The target is a MaoC-like domain-containing protein from Actinomycetes, possibly a single domain of a longer chain. Its partner here is a helical minibinder of 63 residues.

Target sequence: MTRLYAEDLSAGEVFELGTASVTEVEIIDFASQYDPLPIHVSREVAANGPFGGIIGSAAHSLALYSGLASRMFVPRLALVAGKGIERMRLPNPLRPDVIHTASITILGVSPRFRGDAPTTDRADLRCAGQLVDADGRVVLTMEPDSAPWGGGLRTGVSHAL

Starting binder: GLDEMVEKIEDPEAKEFLRKAVERFKNVSPNSPNYEYLYELLRLGIEAAIRGELEAYISSLQS

Predicted structure:
């Protein structure tokens, strides 16, 4: 797989991360360990609650997105590290047995150049990730930040300071 | 009651969402150990929707 360096990315680019779904049992199992609120673990409570059935935990929505991103986007990057996640919102719940689609949009990137040539310096990369259910409802948005390498590493050319 | 409170919601989409939720709640026996929990969950949701804060309420349900 050819690595994407900072210079290979542009604001506005959209990467499709594929689809995933979870079962009701998977939601209950996850929440029983990490978020055992009645709306997530009790079928009876959830069936009589605001959504008429089991809904997933916030952390489970994030895990679903992260799994797709880790498979479909992150391995393509010449990446040093993640720097954090900003502005996480959960406007609609994760529902069982519904197909969810993830994507990530490049918000901005700061590659370094010396003249026309890319350096080996790390850049800042800001992204907007989203998870949308089959009915078009946004389940999760967030803004992960990371530090990909500069394209100078690709060619083996080291630029003098 | 909850029915009366729901009718105070201005946003039509939020009102319909909470009307359906109140209808489901009517299936819960007052003697159920879940009655007070579900009642309060709905009451807070309706109050949030009256204030135009339904998204924040839905977000809070997931945690």
């Amino acid at each position: 797989m050819t690595r994407l360096y900072a210079e290979d990315l542009s604001a506005g680019e959209v990467f499709e991360l594929g689809t995933a779904s979870v079962t009701e049992v998977e939601i209950i199992d996850f929440a029983s360990q990490y978020d055992p609120l009645p709306i997530h673990v009790s079928r009876e409570v959830a069936a009589n609650g605001p959504f008429g059935g089991i809904i997933g935990s916030a952390a489970h929505s994030l895990a679903l997105y992260s799994g797709l991103a880790s498979r479909m986007f992150v391995p393509r990057l010449a990446l040093v590290a993640g720097k954090g996640i900003e502005r996480m919102r959960l406007p609609n719940p994760l529902r069982p047995d519904v197909i969810h689609t993830a994507s990530i949009t490049i918000l901005g990137v700061s590659p370094r150049f010396r003249g026309d040539a890319p350096t080996t310096d790390r850049a800042d990369l800001r992204c907007a990730g989203q998870l949308v259910d089959a009915d078009g409802r946004v389940v999760l948005t967030m803004e992960p930040d990371s530090a990909p390498w500069g394209g100078g590493l690709r060619t083996g050319v080291s630029h003098a300071l | 009651g909850l029915d009366e409170m729901v009718e105070k919601i201005e946003d039509p989409e939020a009102k319909e969402f909470l009307r359906k939720a109140v209808e489901r709640f009517k299936n819960v026996s007052p003697n159920s150990p879940n009655y007070e929990y579900l009642y309060e969950l709905l009451r807070l949701g309706i109050e949030a929707a009256i204030r135009g804060e339904l998204e924040a309420y839905i977000s809070s349900l997931q945690s």

The site on the target includes a helical stretch bearing Pro38, His40, Glu44, Val45 and Asn48, a loop running through Gly49, Pro50, Phe51 and Gly52, the helical Ala58, and another loop from Arg89 to Leu94. All structures and binding outcomes here are computer predictions, not measurements. Each variant is built from, and compared with, the best design so far, called the reference.

Q: Gln62, in the binder's fourth helix, rests against the target's Ala58 and Pro93 and hydrogen-bonds to the backbones of Ala58 and Leu90. With Gln62Asn, would you call the predicted binding stronger or weaker?

A: Weaker. The variant has no reliably modelled position on the target. Asparagine keeps the amide but holds it one carbon closer to the backbone, perhaps where it cannot be satisfied.

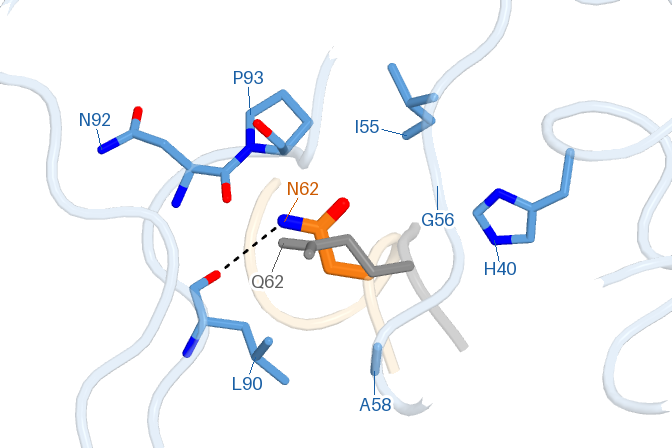
Gln62Asn near the target's Ala58, Leu90 and Pro93, with the old side chain gray, the new one orange and target residues blue. Each close-up shows one of several predicted models, with close polar atoms joined by dashes; the description keeps to bonds found in a majority of the models.

Q: Ser59, in the same helix, only grazes the target's Leu90. After Ser59Phe, does predicted binding go down?

A: No, it stays about level. The ring settles against Leu90, but this extra hydrophobic contact apparently adds little.

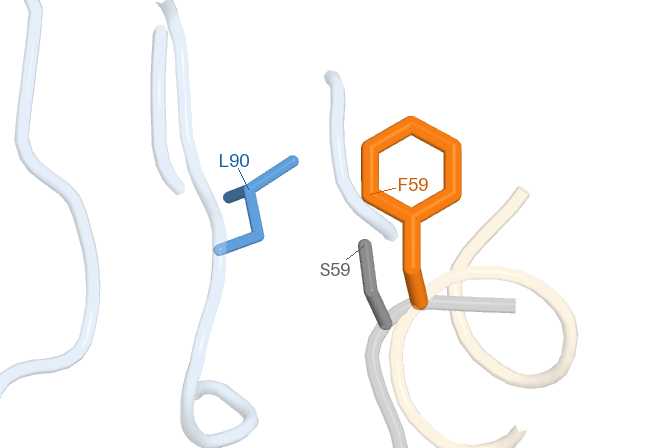
Ser59Phe beside the target's Leu90.

Q: The binder's Glu55, also in the fourth helix, lies against the target's Pro91. Could Glu55Asp boost predicted binding?

A: No, it likely stays level. The shorter acid makes no lasting target contact, while the binder's Ser59 gains a hydrogen bond to the Leu90 backbone. Either the Pro91 contact is worth little or the new bond offsets its loss.

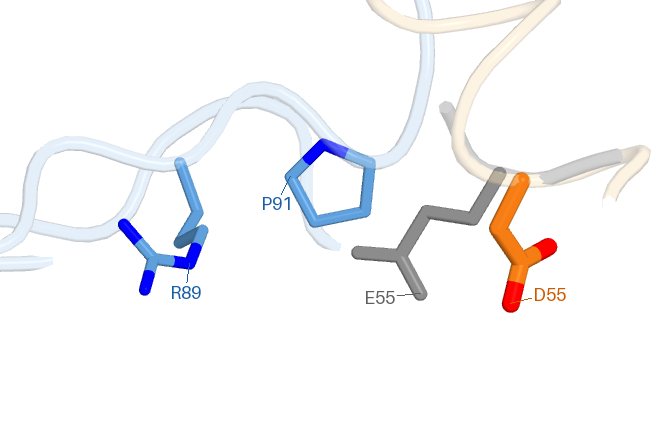
Glu55Asp with the target's Arg89 and Pro91.

Q: Phe17, in the binder's second helix, sits against the target's Pro50 and Phe51. What would you expect from Phe17Tyr?

A: Expect weaker binding, with no dependable docking arrangement. The only addition is a hydroxyl, which may be costly to bury among nonpolar rings without a hydrogen-bond partner.

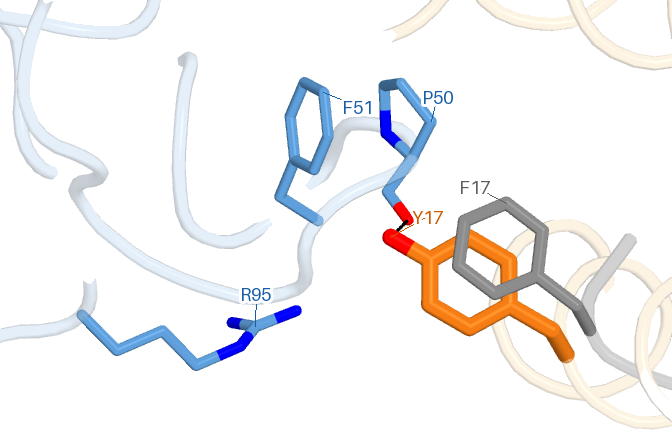
Phe17Tyr with the target's Pro50, Phe51 and Arg95.

Q: Now Phe17Tyr comes with Arg24Lys and Leu42Tyr. Besides the Phe17 contacts with Pro50 and Phe51, the binder's Arg24, in the second helix, hydrogen-bonds to the target backbone at Gly49 and Pro50 and touches Gly52. Leu42, in the third helix, brushes Pro50. Is this variant predicted to bind worse than the reference?

A: Yes, it is worse, and its placement is uncertain. Phe17Tyr already does harm alone, so we learn little about the other edits.

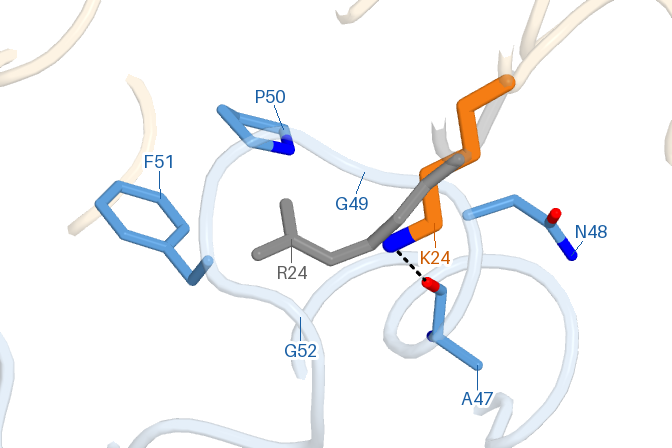
Arg24Lys beside the target loop from Asn48 to Gly52.

Q: The binder's loop residue Val28 touches the target's Asn48, Ser59 grazes Leu90, and Gln62 meets Ala58, Leu90 and Pro93. Do Val28Ile, Ser59Gln and Gln62Arg together reduce predicted affinity?

A: No, they leave it about as is, although the binder shifts. Ile28 and Gln59 keep their predecessors' contacts. Arg62 lies against the target's Phe51, Leu90, Asn92 and Pro93, bonding to the Leu90 and Asn92 backbones. The binder's Ser32 and Asn34 gain hydrogen bonds to Glu44, and Ile58 reaches Pro50. However, Phe17 leaves Phe51, Ala21 leaves Pro50, and Arg24 loses its bond to Gly49. Gains and losses seem to cancel.

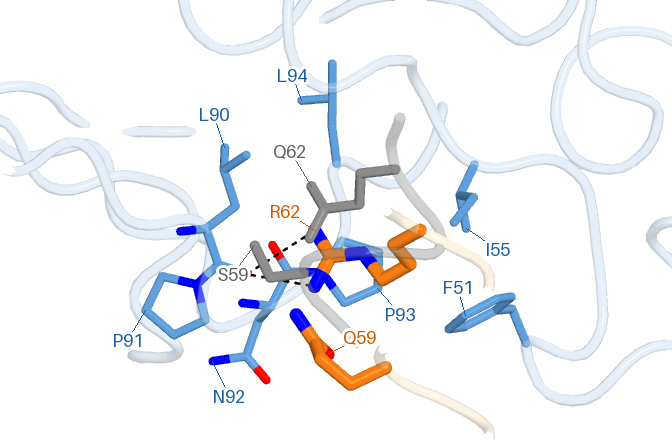
Gln62Arg and Ser59Gln near the target's Phe51, Leu90, Asn92 and Pro93.

Q: The binder's Phe17 and Arg24 hold the target's Pro50 loop, while Leu61, in the fourth helix, touches Phe51 and makes a backbone hydrogen bond to His40. With Phe17Leu, Arg24Tyr and Leu61Lys, is predicted binding stronger or weaker?

A: Much weaker, and no convincing complex emerges. Losing an aromatic ring, replacing a backbone-binding side chain and placing a charge beside Phe51 could each contribute.

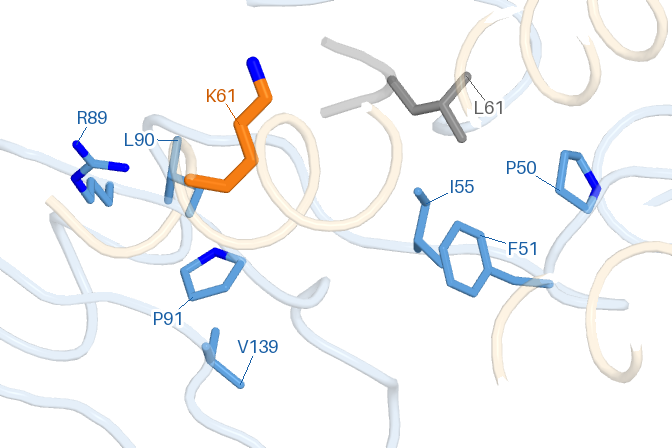
Leu61Lys, with the variant laid onto the earlier design's pose, near the target's Pro50, Phe51 and Ile55.

Q: The binder's Phe17 touches the target's Pro50 and Phe51, Val28 touches Asn48, and Glu55 touches Pro91. After Phe17Gly, Val28Met and Glu55Thr, does predicted binding go down?

A: Yes, sharply, leaving the binder without a trustworthy position. Glycine is a natural suspect, since it removes the ring and tends to destabilize helices, but the edits cannot be separated.

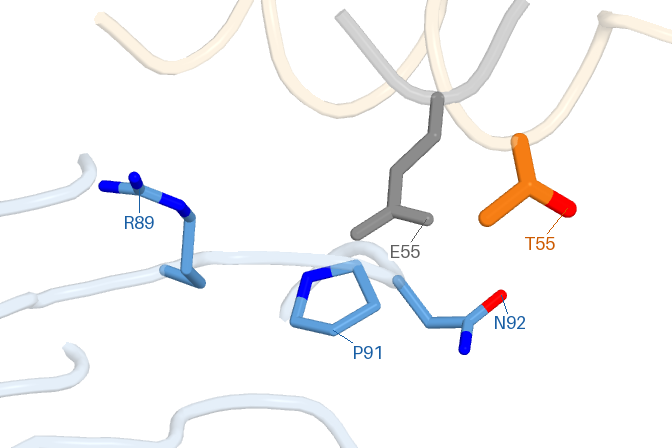
Glu55Thr with the target's Arg89, Pro91 and Asn92.

Q: Lys8, in the binder's first helix, has no regular target contact. Val28 meets the target's Asn48, and Gln62 meets Ala58, Leu90 and Pro93. Could Lys8Glu, Val28Lys and Gln62Phe boost predicted binding?

A: No, they likely reduce it greatly, and the docking is unresolved. The ring at 62 may fit poorly, or the altered charges may disturb the fold or interface.

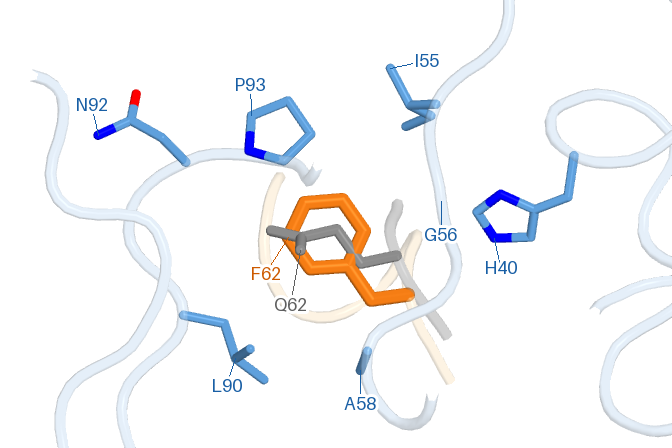
Gln62Phe among the target's His40, Ala58, Leu90 and Pro93.

Q: The binder's Leu42 brushes the target's Pro50, Gln62 bonds to Ala58 and Leu90, and the terminal Ser63 skims Asp35, Leu37 and Ala58. What would you expect from Leu42Met, Gln62Val and Ser63Thr?

A: Expect roughly unchanged binding. Met42 rests on Gly49 and Pro50, and Thr63 skims Ala58 and Leu90. Val62 keeps the backbone bond to Ala58 and lies against Leu90 and Pro93. The binder's Ser59 gains a bond to the Leu90 backbone, while Glu55 loses Pro91 and Leu61 loses His40. In this company, position 62 needs neither an amide nor a long side chain, so shortness alone probably does not explain Gln62Asn.

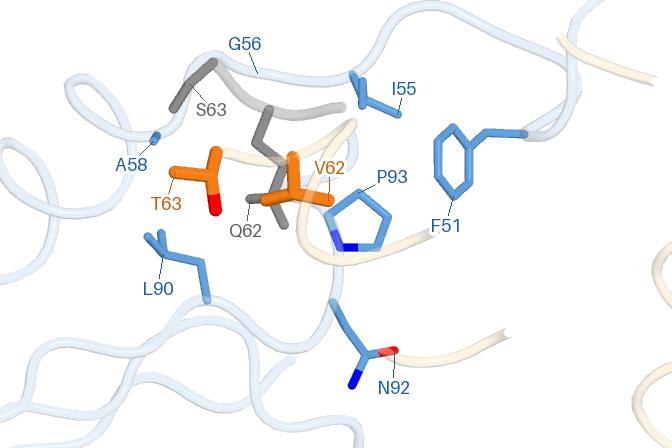
Gln62Val and Ser63Thr near the target's Ala58, Leu90 and Pro93.

Q: The binder's Arg24 bonds to the target backbone at Gly49 and Pro50, and Ser59 grazes Leu90. Is the variant with Arg24His and Ser59Thr predicted to bind worse than the reference?

A: Yes, far worse, with no settled placement. Histidine may present its hydrogen-bonding groups at an unsuitable angle, and branched threonine may strain the helix. Neither edit is tested alone.

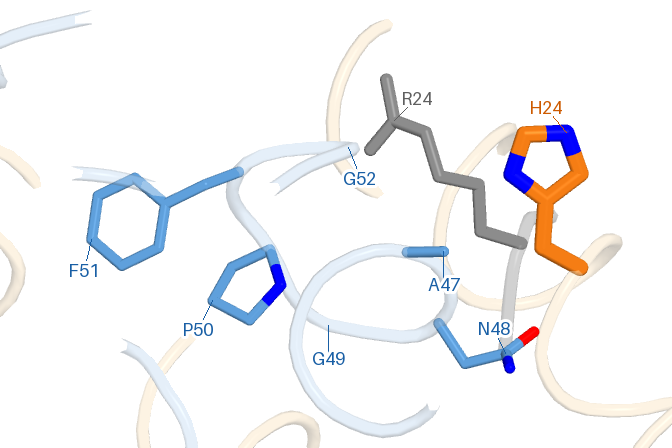
Arg24His beside the target's Gly49, Pro50 and Gly52.

Q: Return to the binder's Glu55, lying against the target's Pro91. Does Glu55Tyr reduce predicted affinity?

A: Yes, it reduces it, and the modelled complex becomes unreliable. Since aspartate is tolerated without touching Pro91, the trouble may be the ring's bulk or the loss of negative charge near the target's Arg89.

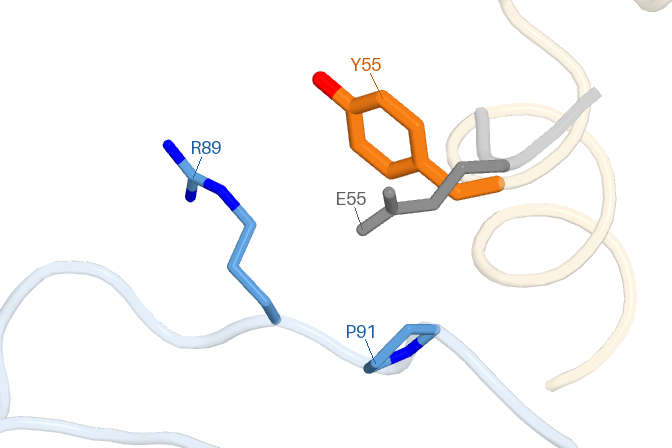
Glu55Tyr with the target's Arg89 and Pro91.

Q: Ala21, in the binder's second helix, nestles against the target's Pro50. With Ala21Val, would you call predicted binding stronger or weaker?

A: Neither; it is comparable. Val21 only brushes Asn48 and Gly49. The binder's Phe17 loses Phe51, and Arg24 gives up Gly52 and its Pro50 bond while gaining a bond to the Ala47 backbone. Ser32 and Asn34 gain bonds to the target's Glu44. The larger side chain seems to rearrange the interface without improving it.

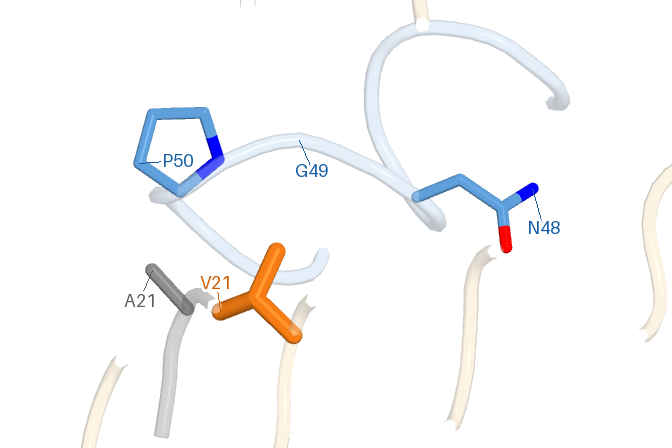
Ala21Val with the target's Asn48, Gly49 and Pro50.

Q: Tyr37, in the binder's third helix, lies across the target's Pro38 and Val45. After Tyr37Phe, does predicted binding go down?

A: No, it stays about level. Phenylalanine keeps the same contacts, suggesting that the ring does the work and the hydroxyl is dispensable.

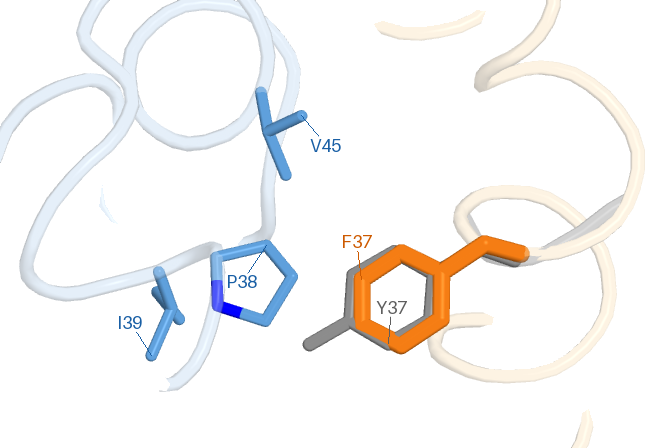
Tyr37Phe with the target's Pro38, Ile39 and Val45.

Q: The binder's Leu61 touches the target's Phe51 and makes a backbone hydrogen bond to His40. Could Leu61Val boost predicted binding?

A: Yes, it likely does, and this variant becomes the reference. Val61 keeps Phe51 but loses the His40 bond. The binder's Ser59 now rests on Leu90, while Phe17 loses Pro50. A smaller hydrophobic side chain may let the helix seat more comfortably, though the contacts alone do not explain the gain.

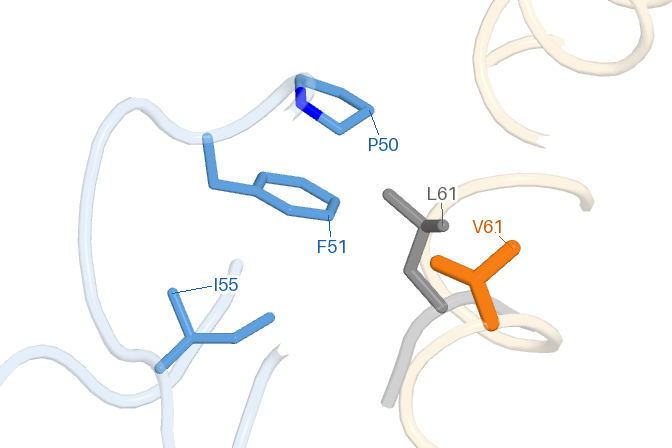
Leu61Val near the target's Pro50, Phe51 and Ile55.

Q: The binder's Val28 touches the target's Asn48, while Arg43, in the third helix, has no lasting target contact. What would you expect from Val28Phe with Arg43Lys?

A: Expect stronger binding; both edits join Leu61Val in the reference. Phe28 spreads across Glu44, Val45 and Asn48, and the binder's Leu38 gains contact with Gly49. Lys43 stays clear of the target. The ring's wider coverage is a plausible cause, although it is not tested alone.

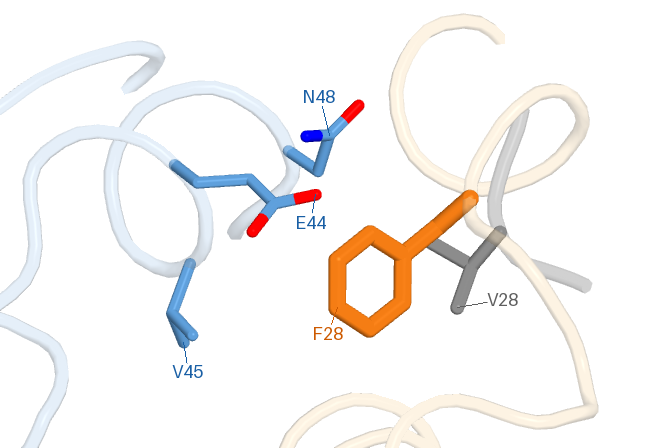
Val28Phe with the target's Glu44, Val45 and Asn48.

Q: The binder's Arg24 now touches the target's Asn48 and Gly52 and bonds to the Gly49 and Pro50 backbones. Ile58, in the fourth helix, rests on Phe51. Is the variant with Arg24Asn and Ile58Leu predicted to bind worse than the reference?

A: Yes, far worse, and it cannot be placed with assurance. One edit shortens a hydrogen-bonding side chain and the other reshapes a hydrophobic contact; this variant cannot tell us which matters.

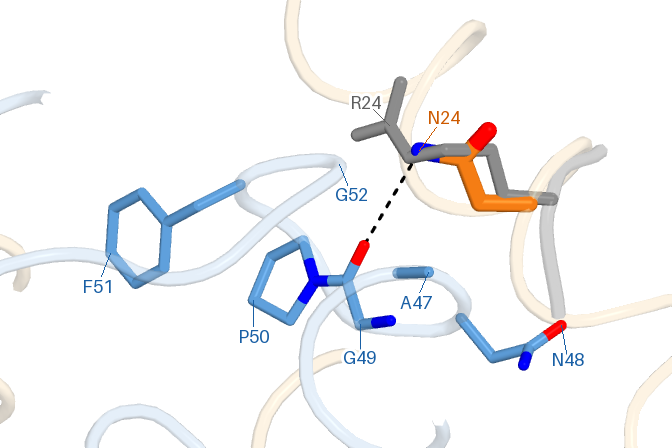
Arg24Asn beside the target's Asn48, Gly49, Pro50 and Gly52.

Q: Now Arg24Asn comes with Leu2Phe and Pro33Glu. The binder's Arg24 holds the target's Asn48 to Gly52 stretch, while Leu2, in the first helix, and Pro33, in a loop, make no steady target contact. Does this combination reduce predicted affinity?

A: No, it raises it, and all three edits enter the reference. Asn24 keeps the Asn48 contact and the bond to the Gly49 backbone. The binder's Phe17 regains Pro50, while Phe28 loses Val45. Phe2 and Glu33 remain off the interface and might act through the fold, so the cause of the gain is unclear. Asparagine can evidently work at 24, which casts suspicion on Ile58Leu in the previous variant, unless the new companion edits compensate for it.

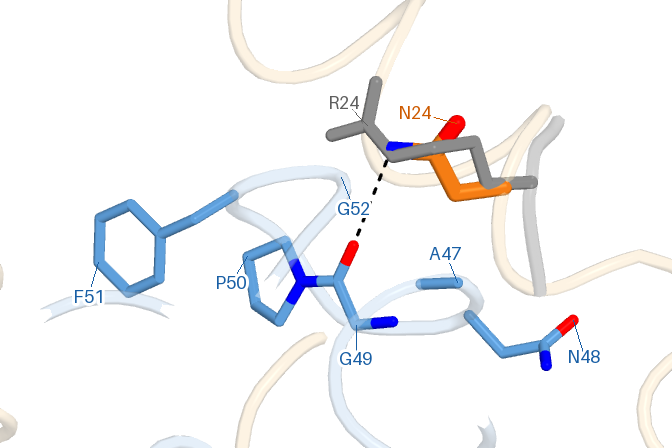
Arg24Asn with the target's Asn48, Gly49 and Pro50.

This last reference is the best design overall, predicted to bind far better than the start, with a confidently modelled interface. It carries Leu2Phe, Arg24Asn, Val28Phe, Pro33Glu, Arg43Lys and Leu61Val.

Final binder: GFDEMVEKIEDPEAKEFLRKAVENFKNFSPNSENYEYLYELLKLGIEAAIRGELEAYISSVQS

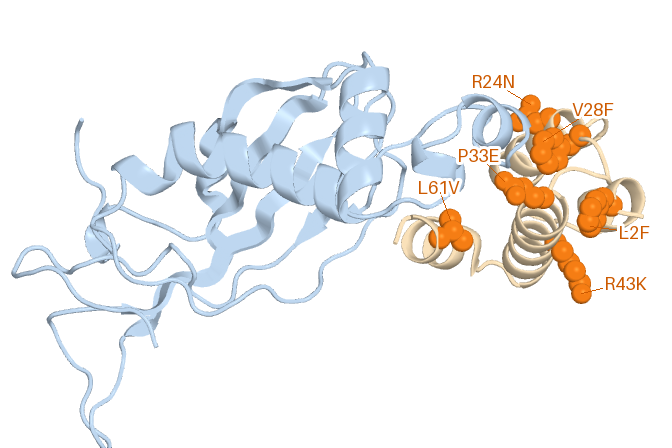
The whole final complex, with the target pale blue, the binder pale orange and the side chains that differ from the start as orange spheres.

So what does this target want? The predictions favor nonpolar cover for its Pro50 and Phe51, supplied by the binder's Phe17, Ala21, Leu41, Ile58 and Val61. Valine is preferred to leucine at 61, and isoleucine is the safer choice at 58. At 24, they favor a side chain that can hydrogen-bond to this loop's backbone, as asparagine and arginine do.

Along the target's helical stretch, they favor an aromatic ring at binder position 37 over Pro38, Ile39 and Val45, supported by Asn34 and Leu38. The best design also lays Phe28 across the target's Glu44 and Asn48.

At the other loop, they favor an acid at binder position 55, where glutamate forms a salt bridge with the target's Arg89 in the final model. The binder's Ser59 and Gln62 bond to the Leu90 backbone, and Gln62 also bonds to His40 and Ala58. Arginine and valine are tolerated at 62 alongside other edits.

The predictions argue against tyrosine at 17 or 55 and asparagine at 62. With less certainty, because these appear only in combinations, they discourage leucine or glycine at 17, rings at 24 or 62, and lysine beside the target's Phe51.